# Changing a nanobody against a DUF5615 domain-containing protein

The target is a DUF5615 domain-containing protein from Pseudomonadota: MKLLLDENLSRRMLPSLEMDFPGSSQVALLGLEQVSDRRIWEYTKQRDYVIVTKDEDFHDLQAAWGYPPKVILLAMGNGSNQSIVQALCNSAEQLKRSLEDERIGLVELI

The starting nanobody, numbered sequentially rather than by an antibody scheme: QLQLVESGGGLVQPGGSLRLSCEASGFTSDSFSMGWYRQAPGKQRELVAFIIDGVMKIYADSVKGRFTISRDNAKNTVYLQMNSLRPEDTAIYYCAKLRPGEDNPFNEANLYWGKGTPVTVSS

Folding the sequences together gives this model.
């Protein structure tokens, strides 16, 4: 499972995510920081990314446009980069299981 | 005695709301991973919403945005707030809790089960 970090998440987290989530990236590294949400949606769908975001608007986008892509919503409050990386990595197996289910499009990391 | 006791089910009109409660008793637990499943007539039981303690909340896509799972650790109770109810939400709703040492709620063998509370959404 590979992650796409949205623009509000630091690309500096990517080296620490490589072990559990090989092939992960961030929207700025893919040239997606100034494109529409619909373009990001299609790109992530075609490249098999799971979106990682703090933005609750992704609930509505997924309701409107479906999945894939699936979404990990960070609901941990004001987490540091280190705390976000730790939460993702400690939960990696559970995230993979949950998001393999065809009836699960989004999980809220807490 | 390990028990999960559901309450709050009933009959409600489409667009209405219900709040389910499940109190866990007899568990000696540092971890509180609990949630809700439902089974409609003629269908397989499915996950509705689940809290993995300190890790994540999971919602089935069919209820995302309408249902909210929450917990009260002091009361060993998990809640399901069900808003904007539809006839397809009609089912028996079961409380479930992960067995000690288990971390996969998608394997039903990993769960303790309540007896269920019926919910009917009908005009």

Every structure and outcome here comes from a computer prediction, and none has been measured in the lab.

## 1. Glutamate in place of Gly54

Gly54, in the nanobody's CDR2, only grazes target Ile110. With glutamate here, the mutant is predicted to bind far worse, so the starting design remains the template, the best design so far. Glu54 comes no more firmly against Ile110, and the contacts do not explain the loss. The loop may need a backbone shape that glycine adopts more easily.

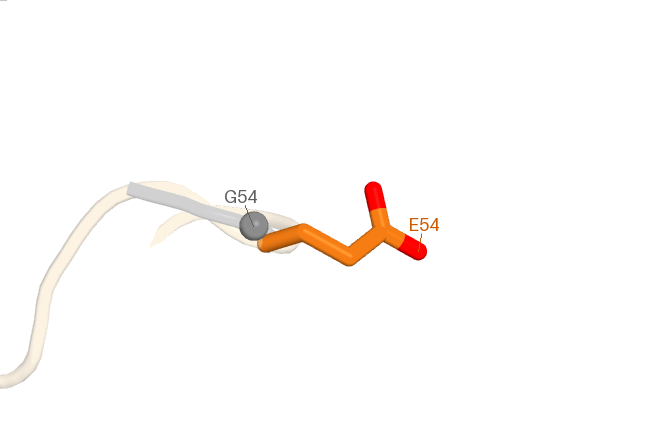
Glutamate in place of Gly54, with no target residue near enough to draw; close-ups show old side chains in gray, new ones in orange and target residues in blue. These views use one predicted model apiece and draw its polar contacts as dashes; the description keeps to bonds found in a majority of the models.

## 2. Phenylalanine in place of Met56

Met56 in CDR2 rests against the target's helical Gln94 and Leu95 and its strand residue Leu109. Phenylalanine underperforms badly in silico and is dropped. The ring adds target Ser91 and Val107 to those neighbors, but backbone hydrogen bonds to target Arg97 and Arg103 disappear elsewhere. A rigid ring may be too bulky to sit here without disturbing the rest of the interface.

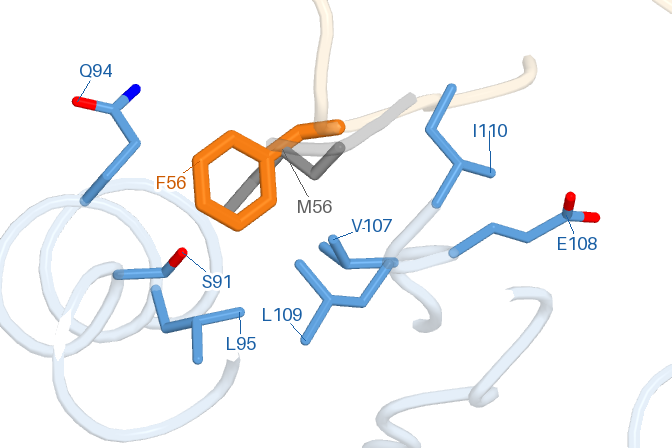
Phenylalanine in place of Met56, with target Ser91, Gln94, Leu95, Val107 and Leu109.

## 3. Leucine in place of Ile52, arginine in place of Glu102

Ile52 in CDR2 touches target Gln94, while Glu102 in CDR3 has no lasting partner. The pair is predicted to weaken binding, and the template stands. Leu52 still meets Gln94 and Arg102 finds no steady contact, leaving both the cause and the responsible change unclear.

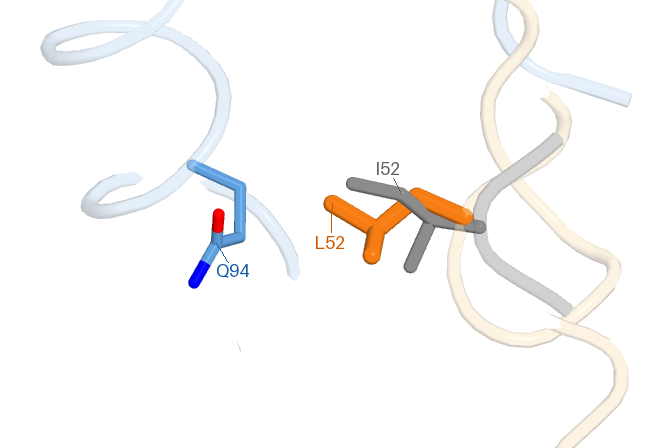
Leucine in place of Ile52, beside target Gln94.

## 4. Asparagine in place of Phe106

Phe106 in CDR3 lies against target Ser98, Asp101 and Ile104. Asparagine leaves predicted binding about the same and is not adopted. It hydrogen-bonds to target Asp101 and touches target Arg103, so polar contacts may make up for the lost ring.

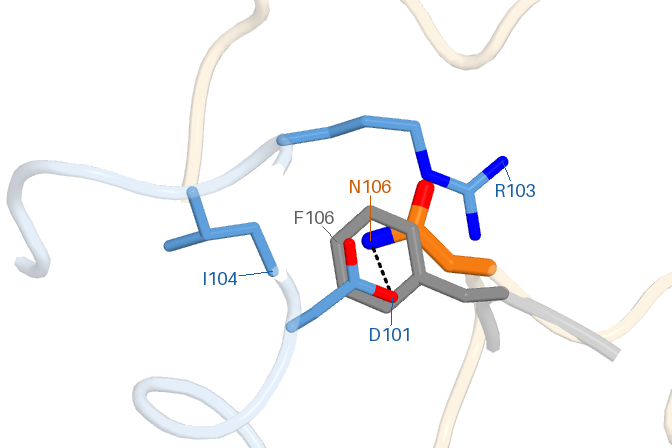
Asparagine in place of Phe106, with the old binder overlaid on the new pose near target Asp101, Arg103 and Ile104.

## 5. Phenylalanine in place of Met56, tryptophan in place of Ile58, tyrosine in place of Asp103

In CDR2, Met56 touches target Gln94, Leu95 and Leu109, and Ile58 touches target Ile104 and Val107. Asp103 in CDR3 forms a salt bridge and a backbone hydrogen bond with target Arg97. The mutant underperforms in silico and is set aside.

The pose shifts: Trp58 loses target Val107, and framework residues Asp61 and Lys64 lose their links to target Tyr67 and Gln62, respectively. Three aromatic side chains may be more than this surface can accommodate.

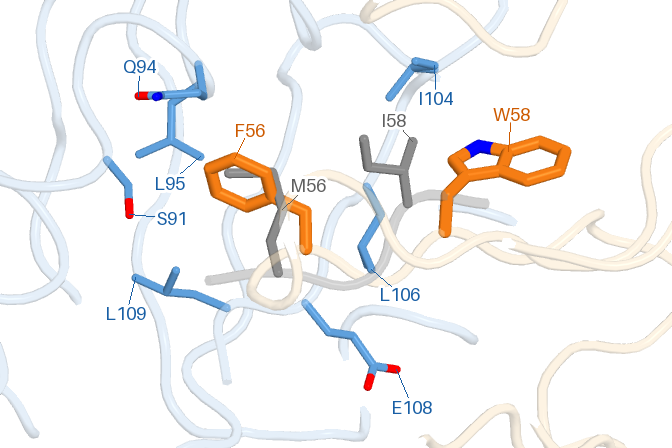
Phenylalanine in place of Met56 and tryptophan in place of Ile58, with target Ser91, Gln94, Leu95, Ile104 and Leu109.

## 6. Asparagine in place of Asp103

This change removes the charge that pairs binder Asp103 with target Arg97 while preserving the side chain's shape. It is predicted to strengthen binding, and the mutant becomes the template. Asn103 rests against Arg97 and makes a backbone hydrogen bond with target Gln94, while binder Asp61 gains a hydrogen bond to target Tyr67. The salt bridge may have been worth less than the cost of drawing a charged group out of water.

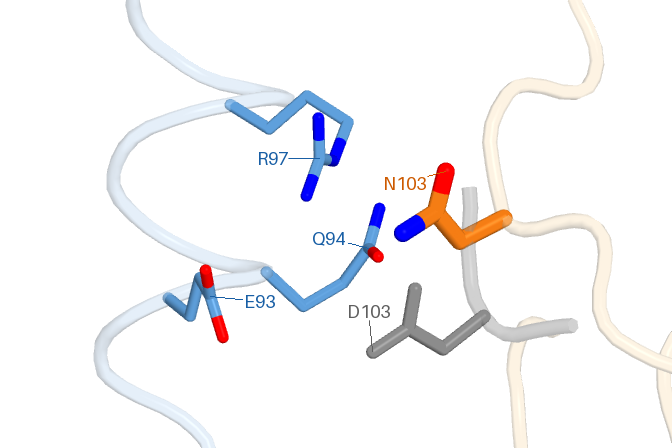
Asparagine in place of Asp103, with target Glu93, Gln94 and Arg97.

## 7. Leucine in place of Val55

Val55 in CDR2 hydrogen-bonds to target Ile110, backbone to backbone. Leucine is predicted to weaken binding sharply, so valine stays. The bond survives and Leu55 even reaches target Ser91, so the contacts offer no clear cause. Valine branches at the beta carbon, next to the backbone, which may help it hold an extended shape that leucine favors less.

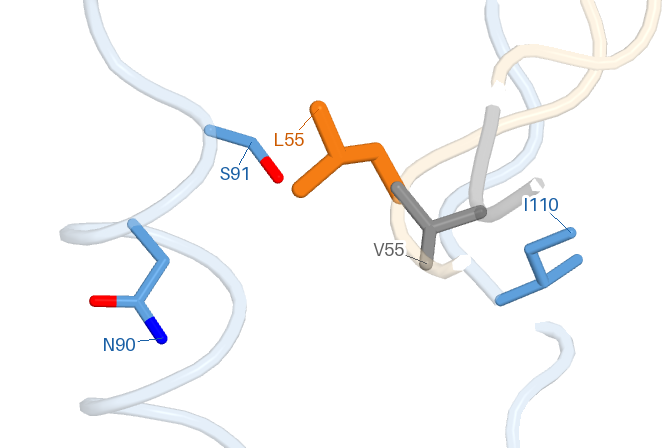
Leucine in place of Val55, with target Asn90, Ser91 and Ile110.

## 8. Threonine in place of Asn103

The template's Asn103 contacts target Gln94 and Arg97. Threonine performs about equally in silico, and asparagine is retained. Thr103 still lies against Arg97 but lacks the backbone bond to Gln94, suggesting that a small neutral side chain matters more than that bond.

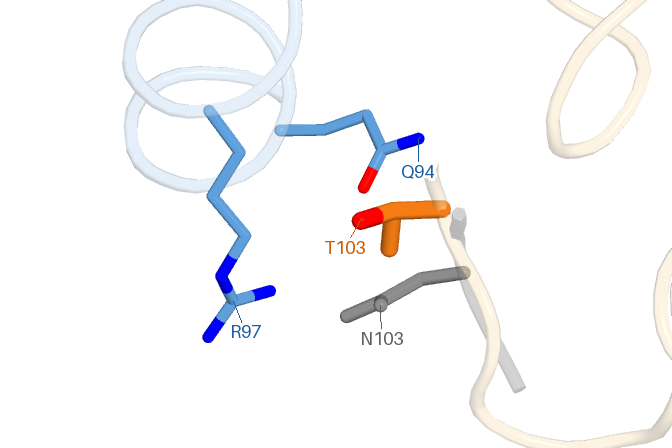
Threonine in place of Asn103, with target Gln94 and Arg97.

## 9. Arginine in place of Lys57, tryptophan in place of Asn103, aspartate in place of Phe106

Lys57 in CDR2 pairs its backbone with target Glu108 and leans on target Ile110. In CDR3, Asn103 meets target Gln94 and Arg97, and Phe106 now covers target Asp101, Arg103 and Ile104. This mutant is predicted to bind much worse and is discarded.

New salt bridges join Arg57 to target Glu108 and Asp106 to target Arg103. However, Asp106 also sits near the negative target Asp101, and Trp103 loses the bond to target Gln94. Repulsion or bulk could outweigh the bridges, though no single change can be blamed.

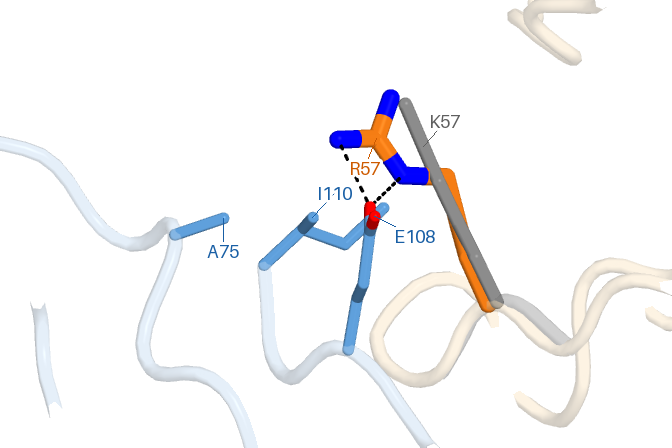
Arginine in place of Lys57, with target Ala75, Glu108 and Ile110.

## 10. Serine in place of Asp30, threonine in place of Val55, isoleucine in place of Met56

Asp30 in CDR1 has no stable contact, Val55 bonds to the backbone of target Ile110, and Met56 touches target Gln94, Leu95, Val107 and Leu109. The mutant outperforms the template in silico, and all three changes carry forward.

Ser30 has no steady partner either, and Thr55 preserves the backbone bond. Ile56 gives up target Leu109, while binder Ile58 regains target Val107. Compact, beta-branched residues may seat CDR2 better along the target strand, although this mutant alone cannot divide the credit.

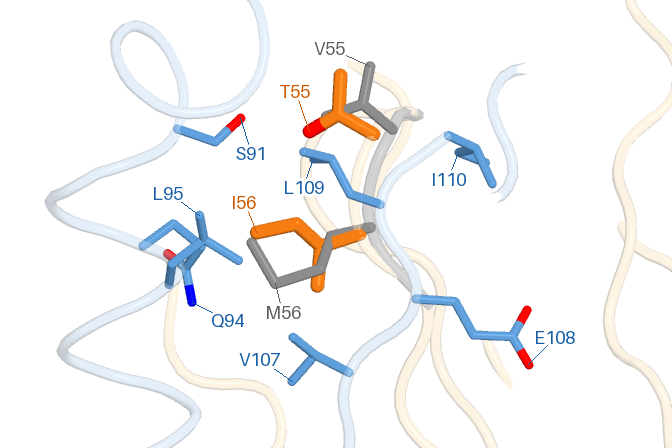
Isoleucine in place of Met56 and threonine in place of Val55, with target Gln94, Leu95, Val107, Leu109 and Ile110.

## 11. Aspartate in place of Ile56, leucine in place of Ile58

Between them, these two binder isoleucines cover target Gln94, Leu95, Ile104 and Val107. Replacing them is predicted to weaken binding greatly, and both stay. No reliable pose emerges, so there are no new contacts to read. Pressing aspartate's charge onto a largely hydrophobic patch is a plausible cause, but leucine may contribute.

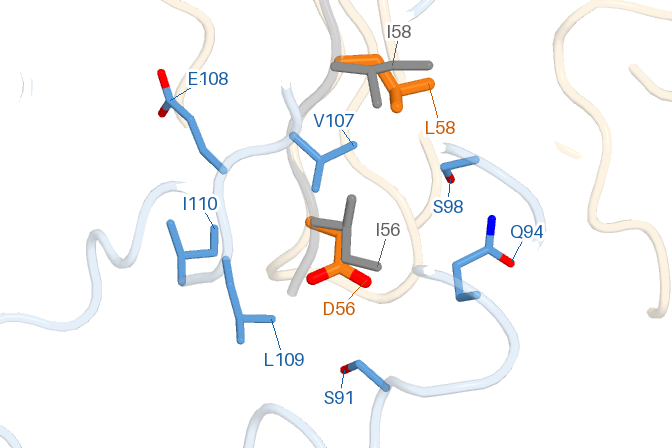
Aspartate in place of Ile56 and leucine in place of Ile58, overlaid on the template's pose near target Gln94, Ser98, Val107 and Leu109.

## 12. Asparagine in place of Lys57, tyrosine in place of Ile58

Binder Lys57 runs beside target Glu108 and Ile110, and Ile58 sits on target Ile104 and Val107. In silico the mutant underperforms by a wide margin and is dropped. Asn57 keeps lysine's contacts, but Tyr58 loses Val107, and the framework's hydrogen bonds to target Tyr67 and Gln62 vanish. The resemblance to mutant 5 suggests that a large ring at position 58 pries the framework away, though neither mutant tests it alone.

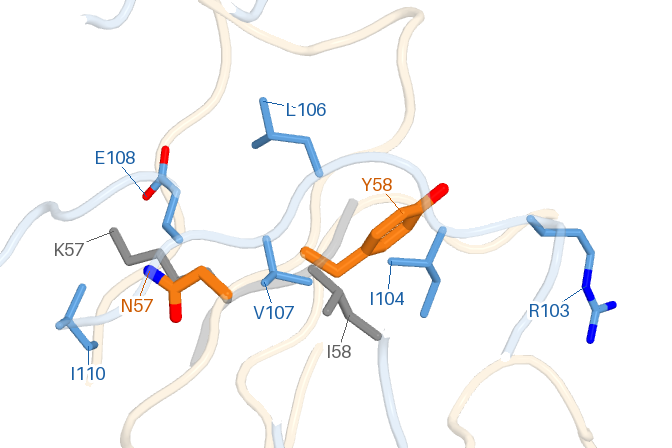
Asparagine in place of Lys57 and tyrosine in place of Ile58, with target Ile104, Val107, Glu108 and Ile110.

## 13. Methionine in place of Ile56

Binder Ile56 touches target Gln94, Leu95 and Val107. With the original methionine restored, the mutant is predicted to bind worse, so isoleucine stays. Met56 reaches target Leu109 again, but isoleucine's less flexible shape probably counts for more than the extra contact. This reversal supports a role for Ile56 in the gain of mutant 10.

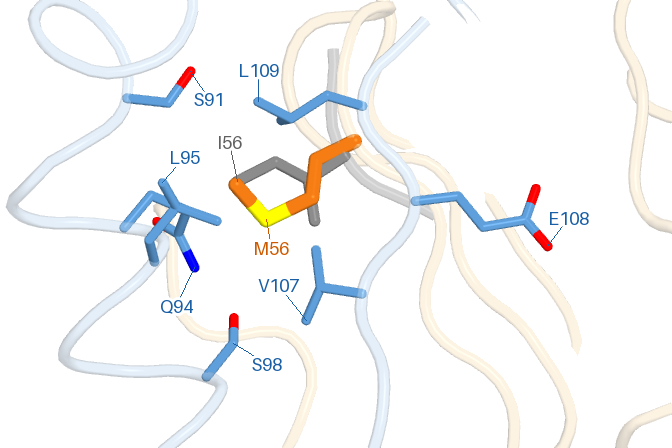
Methionine in place of Ile56, with target Gln94, Leu95, Val107 and Leu109.

## 14. Tryptophan in place of Thr55, asparagine in place of Tyr59

Thr55 bonds to the backbone of target Ile110, while Tyr59, also in CDR2, just brushes target Ile104 and Glu108. The changes are predicted to weaken binding severely, and neither is kept. Both positions retain their contacts, but binder Ile56 loses target Leu95. Tryptophan may unseat its neighbor, or Tyr59 may support the nanobody's own structure.

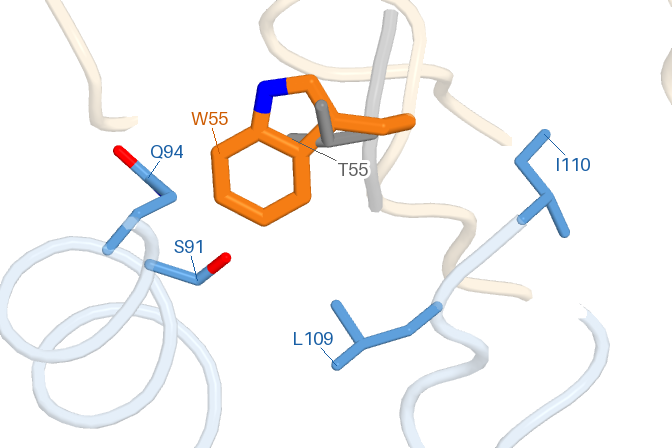
Tryptophan in place of Thr55, with target Ser91, Gln94, Leu109 and Ile110.

## 15. Tyrosine in place of Gly54, asparagine in place of Phe106

Binder Gly54 skims target Ile110, and Phe106 rests on target Asp101, Arg103 and Ile104. The mutant underperforms heavily in silico, leaving the template unchanged. Tyr54 gains no contact, and Asn106 behaves as it does in mutant 4. Since asparagine is tolerated in that earlier template, losing glycine is the likelier cause.

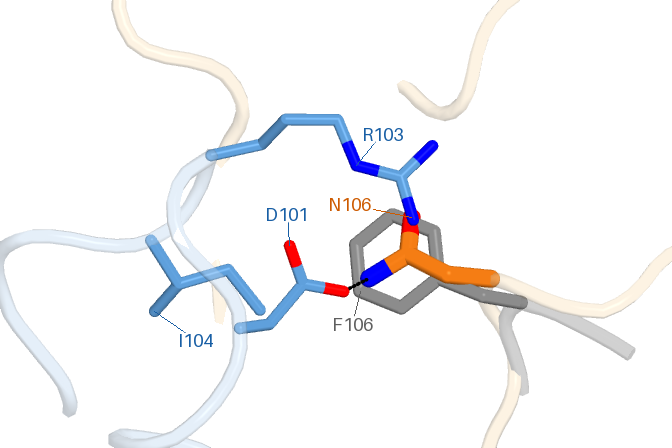
Asparagine in place of Phe106, with target Asp101, Arg103 and Ile104.

## 16. Arginine in place of Asn104, leucine in place of Phe106

In CDR3, Asn104 has no consistent partner, while Phe106 touches target Asp101, Arg103 and Ile104. Predicted to bind better, this mutant becomes the template. Arg104 lies along target Arg97 and forms a salt bridge with target Glu100, and Leu106 keeps all three of the ring's neighbors. Arginine's long reach is an appealing explanation, but neither change is tested alone.

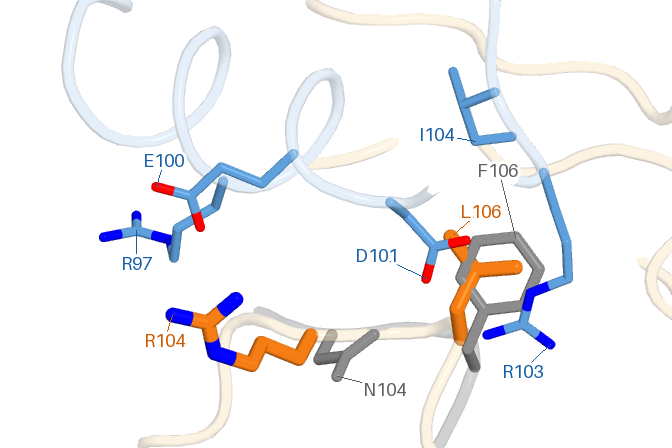
Leucine in place of Phe106 and arginine in place of Asn104, with target Arg97, Glu100, Asp101, Arg103 and Ile104.

## 17. Isoleucine in place of Thr55, histidine in place of Ile56, leucine in place of Ile58

In this template, Thr55 bonds to target Ile110, Ile56 touches target Ser91, Gln94 and Leu95, and Ile58 meets target Ile104 and Val107. The combination is predicted to bind far worse and is not kept. Ile55 and Leu58 preserve the old contacts, while His56 hydrogen-bonds to Ser91 but loses Leu95. Binder Arg104 also brings its charge near target Arg97. A polar ring at position 56 may fit poorly, though the other changes could share the blame.

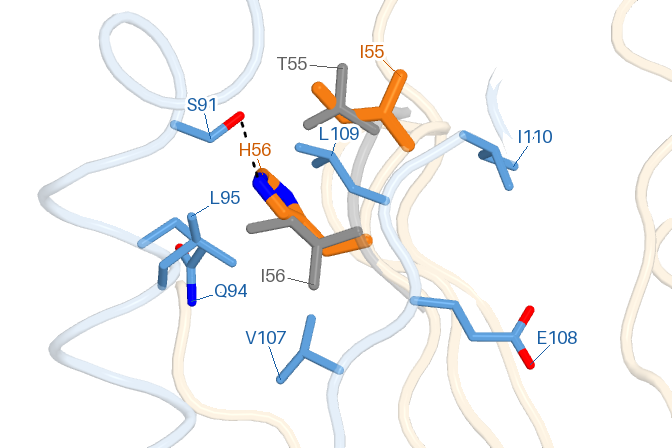
Histidine in place of Ile56 and isoleucine in place of Thr55, with target Ser91, Gln94, Leu95, Val107, Leu109 and Ile110.

## 18. Valine in place of Thr55

Binder Thr55 pairs with the backbone of target Ile110. Returning to valine makes little difference to predicted binding, and threonine stays. Val55 holds the bond and adds a contact with target Leu109. The two residues' shared shape seems to matter more than threonine's hydroxyl.

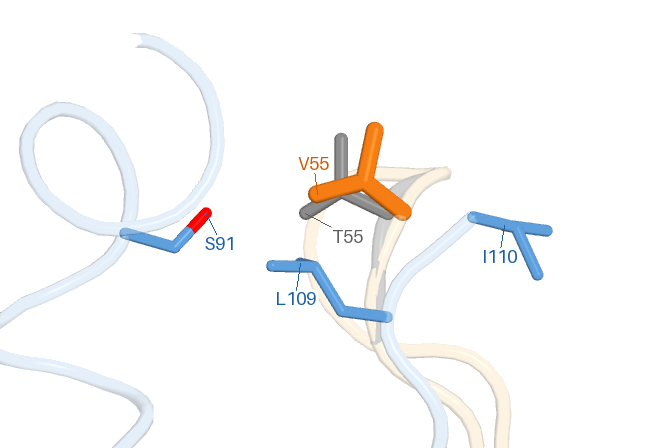
Valine in place of Thr55, with target Ser91, Leu109 and Ile110.

## 19. Aspartate in place of Ser29, valine in place of Thr55, isoleucine in place of Lys57

Ser29 in CDR1 makes no lasting contact, while Thr55 and Lys57 bond to the backbones of target Ile110 and Glu108, respectively. The mutant roughly matches the template in silico and is not adopted. Asp29 finds no steady partner, both bonds persist, and Ile57 leans on Ile110 as lysine does. A positive charge at position 57 therefore looks dispensable.

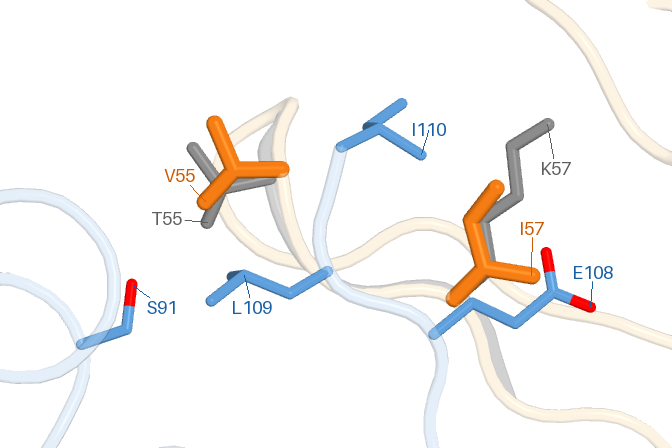
Valine in place of Thr55 and isoleucine in place of Lys57, with target Ser91, Glu108, Leu109 and Ile110.

## What this target wants from a binder

The best design is mutant 16, which is predicted to bind far better than the start, with a confidently modelled interface. It differs from the start by carrying Ser30, Thr55, Ile56, Asn103, Arg104 and Leu106.

Its sequence is: QLQLVESGGGLVQPGGSLRLSCEASGFTSSSFSMGWYRQAPGKQRELVAFIIDGTIKIYADSVKGRFTISRDNAKNTVYLQMNSLRPEDTAIYYCAKLRPGENRPLNEANLYWGKGTPVTVSS

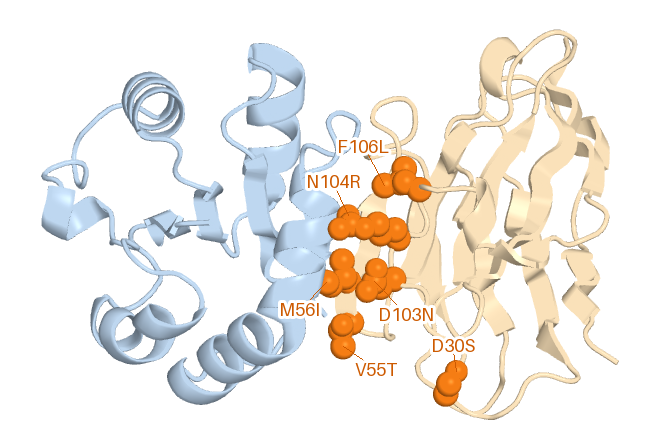
The final complex, with the target in pale blue, the binder in pale orange and side chains that differ from the start as orange spheres.

The predictions favor a compact CDR2 lying along the target's last strand, with binder positions 55 and 57 bonding to the backbones of target Ile110 and Glu108. They prefer glycine at 54, threonine or valine at 55, and isoleucine at 56 and 58, facing target Leu95, Ile104 and Val107. Position 57 accepts lysine or isoleucine. Framework Asp61 and Lys64 extend the interface to target Tyr67 and Gln62.

In CDR3, the predictions favor a small neutral residue at 103 against target Arg97. They also favor the pairing of arginine at 104, within reach of target Glu100, with leucine at the fairly tolerant position 106.

They argue against replacing the binder's Gly54, against leucine at 55 and against phenylalanine at 56. Mutants with several changes also cast doubt on tryptophan at 55, polar or charged residues at 56, large rings at 58 or 103, and aspartate at 106. On this surface, side-chain shape appears to be a better guide to predicted binding than added contacts or salt bridges.